Researcher: The target is the plasmid stabilization system protein: MAYKFTFTRRFQKHFKTLTAHEKNQLMKKLELLSQNPTHPSLRTKHIQGTDRLYECSVNMDIRIIWYYEGNTMIILVDVGHHDILKQF

The starting nanobody, numbered sequentially along its chain, is: EVQLVESGGGLVQPGRSLTLSCAASGFSISGQAGGWYRQAPGKQRELVAAIDDGTIYYADSVKGRFTISRDNAKNSIYLQMNSLRPEDTALYYCAAFEEAGGRLNAYWGQGTQVTVSS

Predicted structure:
């Protein structure tokens, strides 16, 4: 069963600043994340120093920050250039 | 119910043109991102062109030949394909994203076949 997404206001704000190309790349990766969060192409990693936050890769530059909510939901916390990791 | 319905595919000779249409229903494409993808047999689906309110993208293999556009009043996204080549042969899919009510949804059409052959 695939994960469903909700997103934070932070994610929504930064998502809207992405280009059409980046949004399409993101949506392709979100499809994978929904089906298999550990798929190798996502390069999923636990973020050191946080309780439950994970990162995965959209492309060389763009990252998704997220966490599991139970067995059926993923909460999308942020998206943007890899610099966003400095805030966690 | 949300639907994306592609049309305009067909069999054409190299060098000819086709226009693909993608009609959306059940949500508004205004303010949302969309794109055209293609998948050749045995290949991965690839992004061909993308559009939102402020930006447009084309894959290098189609730049200068293909033009993406959209008509918010008709709730439709278009792909004008000029100077078609045999390597453009693929099943072409429309995709659109809906950001509403704290949710982000991706919608896909069923595809329309484009075949470029002598």
């Amino acid at each position: 069963m695939a994960y469903k997404f909700t997103f934070t206001r932070r994610f929504q704000k930064h998502f809207k600043t992405l280009t059409a190309h980046e949004k399409n790349q993101l949506m392709k990766k979100l499809e994978l994340l929904s089906q298999n969060p550990t798929h190798p192409s996502l390069r999923t990693k636990h973020i050191q120093g946080t309780d439950r936050l994970y990162e995965c890769s959209v492309n060389m530059d763009i990252r998704i920050i997220w966490y599991y909510e139970g067995n059926t939901m993923i909460i999308l916390v942020d998206v943007g250039h890899h610099d966003i990791l400095k805030q966690f | 119910e949300v639907q994306l319905v592609e049309s305009g595919g067909g069999l054409v000779q190299p060098g000819r043109s086709l226009t693909l249409s993608c009609a959306a229903s059940g949500f508004s494409i205004s303010g949302q991102a969309g794109g055209w993808y293609r998948q050749a047999p045995g290949k991965q689906r690839e992004l061909v062109a993308a559009i939102d309110d402020g930006t447009i993208y084309y894959a290098d293999s189609v730049k200068g030949r293909f033009t993406i556009s959209r008509d918010n009043a008709k709730n439709s996204i278009y792909l004008q394909m000029n100077s078609l080549r045999p390597e453009d042969t693929a099943l072409y899919y429309c995709a659109a994203f809906e950001e509403a009510g704290g949710r982000l949804n991706a919608y896909w059409g069923q595809g329309t076949q484009v075949t470029v052959s002598s």

Modeller: All structures and effects on binding here are computed predictions, not measurements.

Researcher: What happens on swapping the binder's glycine 35 to leucine, in CDR1?

Modeller: Gly35 only grazes the target's Asn24. The variant is predicted to bind far more weakly, so glycine stays. No reliable bound arrangement emerges, perhaps because there is no room for a side chain.

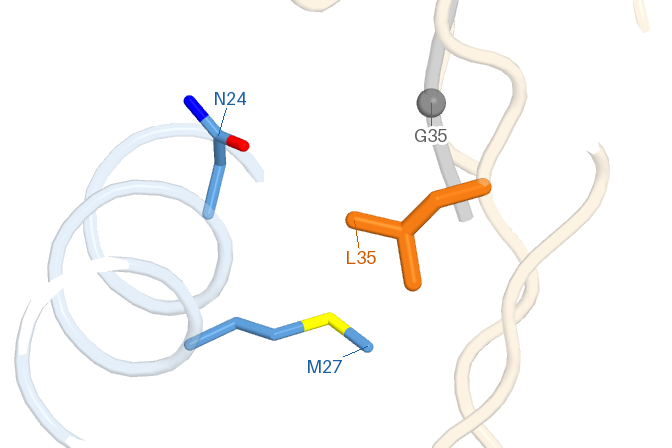
Glycine 35 to leucine is shown near target Asn24 and Met27, with the old residue gray, the new orange and the target's blue. Only one of the repeated predictions is pictured each time, with dashes for its possible hydrogen bonds; only those that persist from model to model count as bonds in the text.

Researcher: And glutamate 99 to methionine, in CDR3?

Modeller: Glu99 lies against the target's Phe7 and Gln12, with a hydrogen bond to Gln12 and a salt bridge to Lys16. The modelled interface improves, making this the best design so far. Met99 contacts target Phe7, Phe11, Gln12 and Phe15. Covering that aromatic patch with a flexible, nonpolar chain probably outweighs losing glutamate's polar contacts and a backbone hydrogen bond from binder Arg45 to target Lys28.

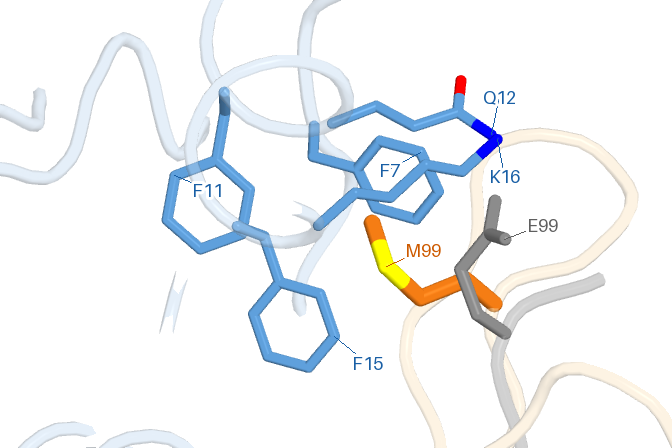
Glutamate 99 to methionine is shown with target Phe7, Phe11, Gln12, Phe15 and Lys16.

Researcher: Keeping Met99, what about tyrosine 57 to arginine, in CDR2?

Modeller: Tyr57 rests on the target's His21. The swap is predicted to be very damaging. The binder has no convincing placement, which suggests that a flexible, charged chain cannot replace the ring.

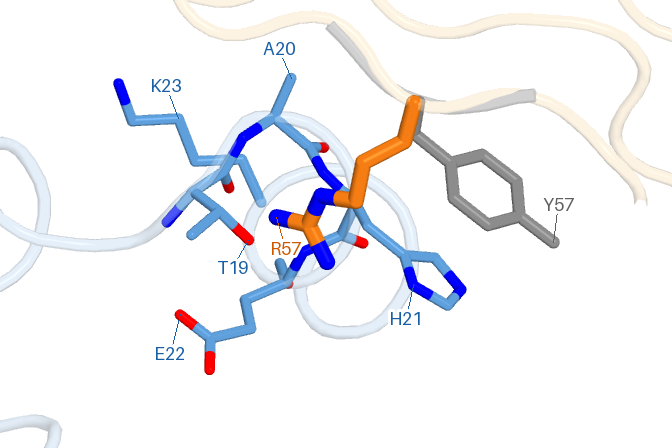
Tyrosine 57 to arginine is overlaid on the earlier design's pose, beside target residues Thr19 through Lys23.

Researcher: How does phenylalanine 97 to tyrosine fare, in CDR3?

Modeller: Phe97 touches the target's Asn24 and Met27. The modelled interaction gets weaker. Tyr97 keeps those contacts and adds a hydrogen bond to Asn24, which may not repay the cost of stripping water from its hydroxyl.

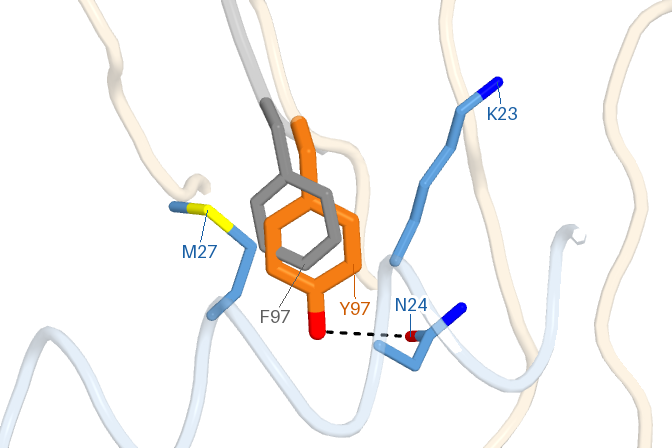
Phenylalanine 97 to tyrosine appears with target Lys23, Asn24 and Met27.

Researcher: What about glycine 34 to leucine, in CDR1?

Modeller: Gly34 has only marginal contact with target Asn24. Leucine is predicted to be tolerated, but brings no gain and is not kept. Its contact is just as marginal, so the side chain probably points away from the target.

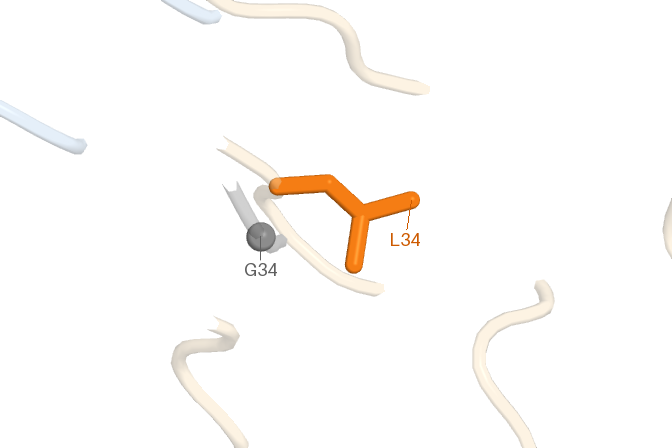
Glycine 34 to leucine is shown with no target residue close enough to draw.

Researcher: And alanine 50 to methionine, in CDR2?

Modeller: Ala50 sits against the target's Ala20. The modelled interface deteriorates sharply. No dependable complex is predicted, likely because the longer chain crowds a spot where the proteins approach closely.

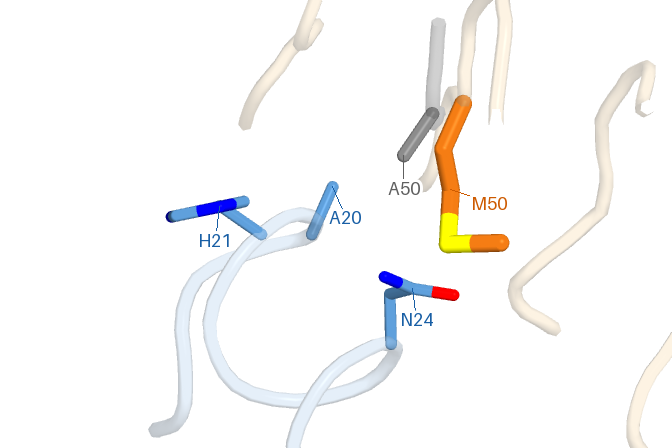
Alanine 50 to methionine appears with target Ala20, His21 and Asn24.

Researcher: What does alanine 50 to tryptophan do?

Modeller: It replaces the same methyl group against target Ala20, and the variant is predicted to bind more weakly. Trp50 touches target Ala20, Asn24 and Met27 and hydrogen-bonds to the Ala20 backbone. Some contacts appear elsewhere, but binder Ala33 leaves target Lys23, and binder Thr55 loses target Thr19 and its own hydrogen bond to Ala20. The ring seems to fit only by displacing its neighbours, though its new contacts may explain why it costs less than methionine.

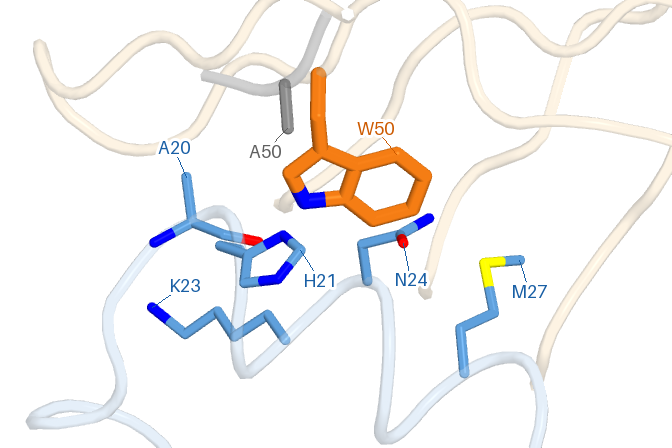
Alanine 50 to tryptophan is drawn with target Ala20, His21, Lys23, Asn24 and Met27.

Researcher: And methionine 99 to glutamine?

Modeller: Met99 covers the target's Phe7, Phe11, Gln12 and Phe15. This swap is predicted to be harmful, so methionine stays. Gln99 contacts only target Phe15 and Lys16. The side chains are similar in length, so nonpolar character is probably what matters.

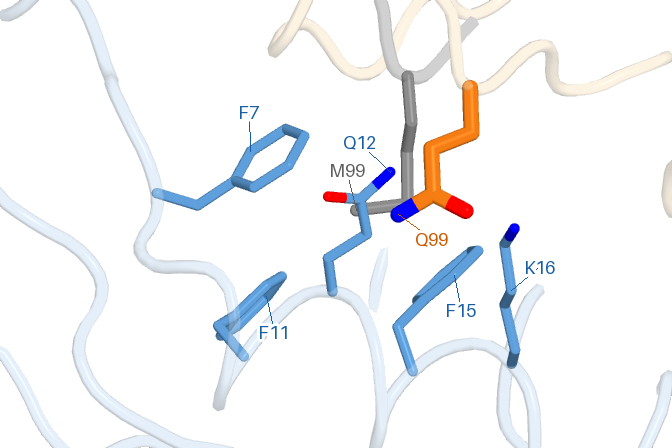
Methionine 99 to glutamine is shown with target Phe7, Phe11, Gln12, Phe15 and Lys16.

Researcher: What about phenylalanine 97 to arginine?

Modeller: The ring lies against target Asn24 and Met27. With arginine, the modelled interaction gets much weaker. No trustworthy pose remains, plausibly because burying a charge beside that methionine is costly.

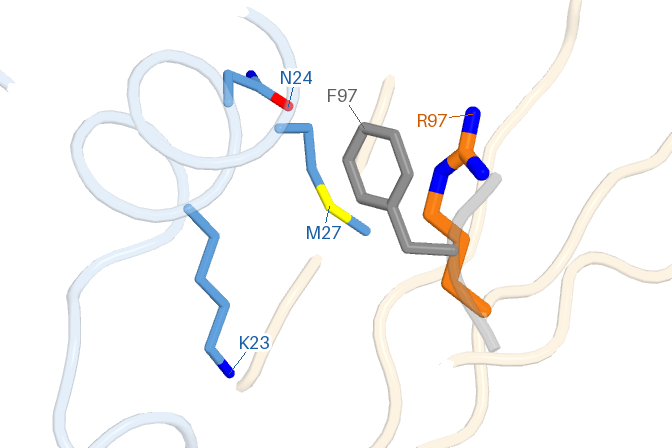
Phenylalanine 97 to arginine appears with target Lys23, Asn24 and Met27.

Researcher: And tyrosine 57 to phenylalanine?

Modeller: This removes the hydroxyl from the ring on target His21. Predicted binding is about the same, and tyrosine stays. Phe57 still rests on that histidine, suggesting that the hydroxyl is dispensable.

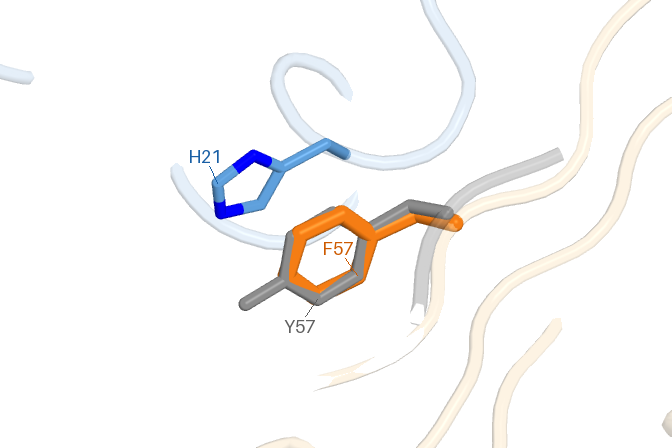
Tyrosine 57 to phenylalanine is drawn beside target His21.

Researcher: How about arginine 103 to phenylalanine, in CDR3?

Modeller: Arg103 just brushes target Phe7. The swap is predicted to be harmless but no better, so it is not carried forward. Phe103 reaches target Thr6 and Met73, and binder Trp108 meets target Glu31. The contacts do not explain the lack of gain.

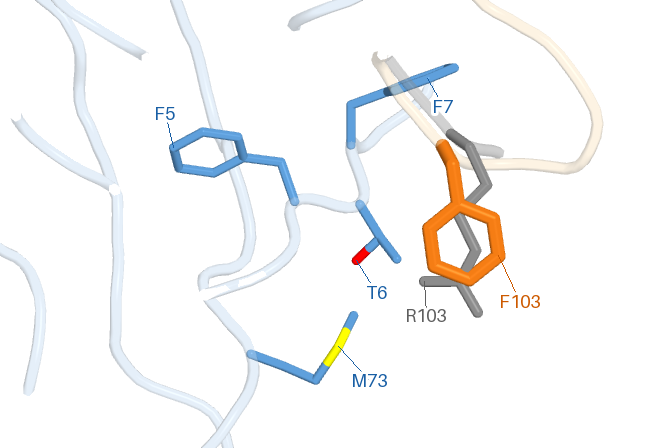
Arginine 103 to phenylalanine is shown with target Phe5, Thr6, Phe7 and Met73.

Researcher: What happens with tyrosine 57 to lysine?

Modeller: The ring against target His21 gives way to a charged chain, and the variant is predicted to bind far more weakly. As with arginine, no clear binding position emerges, probably for want of that flat surface.

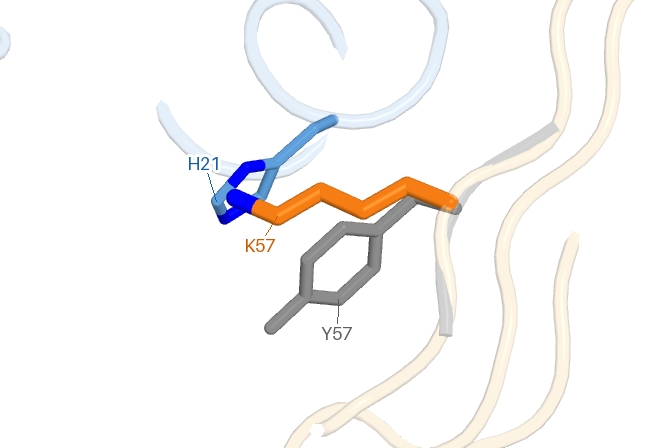
Tyrosine 57 to lysine is overlaid on the earlier design's pose, beside target His21.

Researcher: And tyrosine 57 to glutamine?

Modeller: Here a neutral amide replaces the ring on target His21. The modelled interface deteriorates severely, again with no credible pose. Positive charge alone therefore cannot explain the losses here, and the missing aromatic ring is the likelier cause.

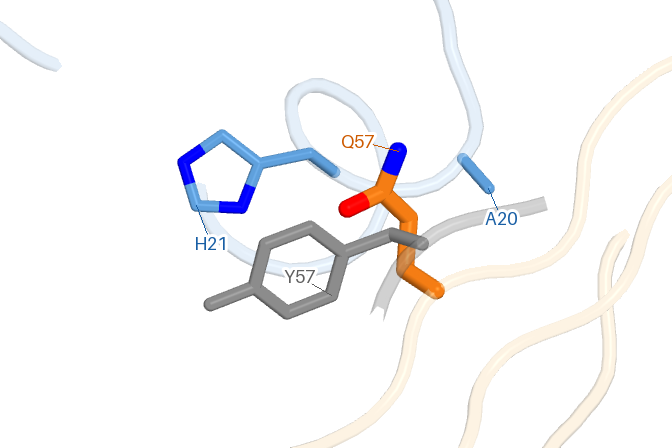
Tyrosine 57 to glutamine appears with target Ala20 and His21.

Researcher: What about phenylalanine 97 to isoleucine?

Modeller: Phe97 contacts target Asn24 and Met27. This variant is predicted to bind more tightly and becomes the best design so far. Ile97 keeps those partners and adds target Phe15 and Lys23. The binder's Tyr37 and Ala95 now reach target Met27, and Tyr37 also meets target Lys28. A more compact nonpolar side chain may let the surfaces settle closer.

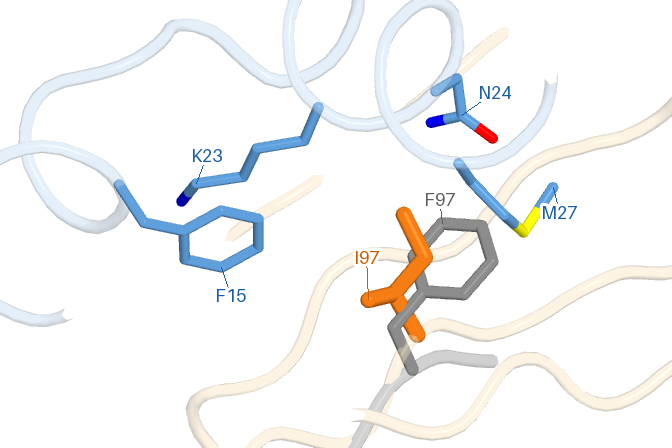
Phenylalanine 97 to isoleucine is shown with target Phe15, Lys23, Asn24 and Met27.

Researcher: With Ile97 in place, what does glycine 54 to serine do, in CDR2?

Modeller: Gly54 has no lasting contact with the target. The modelled interaction is essentially unchanged, so glycine stays. Serine finds no steady partner either, and although binder Arg45 regains its backbone hydrogen bond to target Lys28, that seems to matter little.

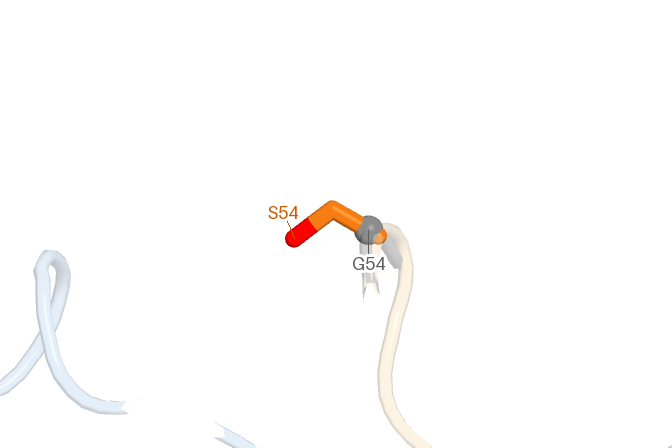
Glycine 54 to serine is shown with no target residue near enough to draw.

Researcher: And leucine 104 to isoleucine, in CDR3?

Modeller: Leu104 nestles among target Phe7, Phe11, Phe15 and Leu30. The swap is predicted to be tolerated, without benefit, and leucine is retained. Ile104 misses Phe11 but keeps the rest, so it apparently covers this nonpolar patch about as well.

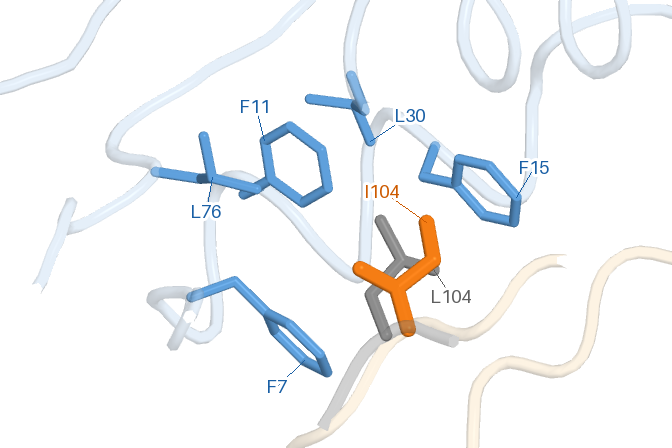
Leucine 104 to isoleucine appears with target Phe7, Phe11, Phe15, Leu30 and Leu76.

Researcher: How does alanine 106 to leucine fare, also in CDR3?

Modeller: Ala106 touches only target Met27. Leucine is predicted to be highly advantageous, giving a new best design so far. Leu106 spans Met27, Leu30 and Glu31 on a target helix. Binder Leu104 now lies against the target's strand residue Phe5, and their backbones share a hydrogen bond.

There are costs: binder Tyr37, Ile97 and Leu104 lose target Met27, Asn24 and Phe15 respectively, and binder Arg103 approaches the like charge of target Lys4. Filling space along the helix and anchoring the loop to the strand probably more than compensate.

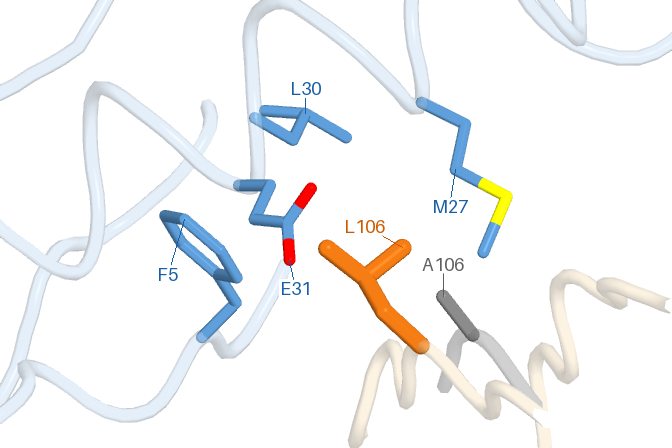
Alanine 106 to leucine is drawn with target Phe5, Met27, Leu30 and Glu31.

Researcher: Keeping Leu106, what about alanine 50 to leucine?

Modeller: Ala50 now fits against target Ala20 and Asn24. The modelled interaction gets far weaker with leucine, which retains only the Ala20 contact. Binder Ala33 loses target Lys23, and binder Gly34 and Tyr37 lose hydrogen bonds to target Asn24. The extra bulk likely wedges the surfaces apart.

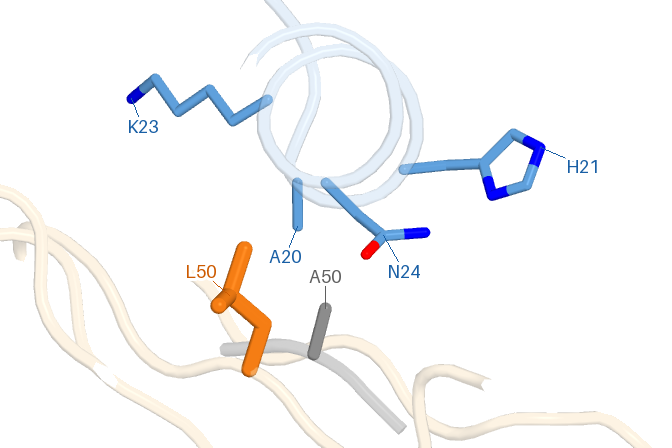
Alanine 50 to leucine is shown with target Ala20, His21, Lys23 and Asn24.

Researcher: And glycine 35 to valine?

Modeller: Gly35 still scarcely meets target Asn24. Valine is predicted to be very harmful. It presses on that asparagine, whose hydrogen bonds with the binder's Gly34 backbone and, through its own backbone, with binder Tyr37 disappear. Target Lys23 gains packing with binder Asp52 but loses it with Ile97. As with leucine, the side chain seems to take space that Asn24 needs.

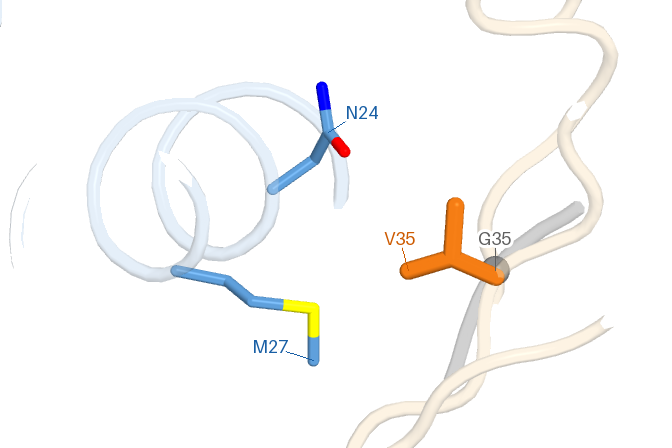
Glycine 35 to valine appears with target Asn24 and Met27.

Researcher: Which design is best overall?

Modeller: It combines glutamate 99 to methionine, phenylalanine 97 to isoleucine and alanine 106 to leucine, and is predicted to bind far more tightly than the start. Its sequence is: EVQLVESGGGLVQPGRSLTLSCAASGFSISGQAGGWYRQAPGKQRELVAAIDDGTIYYADSVKGRFTISRDNAKNSIYLQMNSLRPEDTALYYCAAIEMAGGRLNLYWGQGTQVTVSS

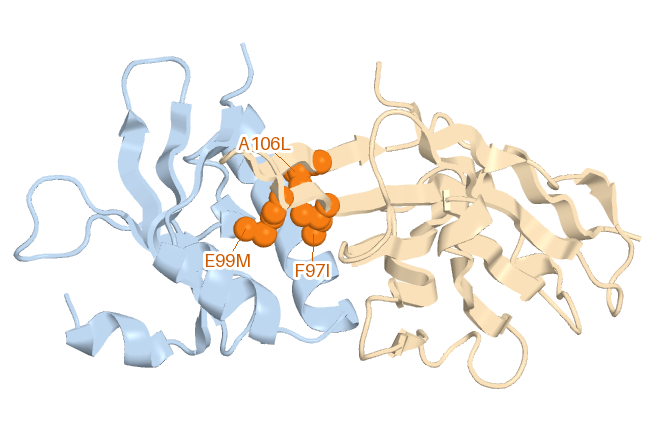
The whole final complex is shown with the target pale blue, the binder pale orange and the changed side chains Ile97, Met99 and Leu106 as orange spheres.

Researcher: What does this target want from a binder?

Modeller: The predictions favor nonpolar CDR3 side chains over the target's Phe5, Phe7, Phe11, Phe15, Met27 and Leu30. In the binder, that means compact isoleucine at 97, methionine at 99, leucine or isoleucine at 104, and leucine at 106.

They also favor a close fit along the target helix carrying Ala20 and Asn24. Binder Gly35 and Ala50 stay small, apparently preserving the hydrogen bonds of binder Gly34, Tyr37 and Thr55, while an aromatic ring at 57 meets target His21. The swaps tried at binder positions 34, 54 and 103 make little predicted difference. The predictions argue against added bulk at 35 or 50, losing the ring at 57, and polar or charged side chains at 97 or 99.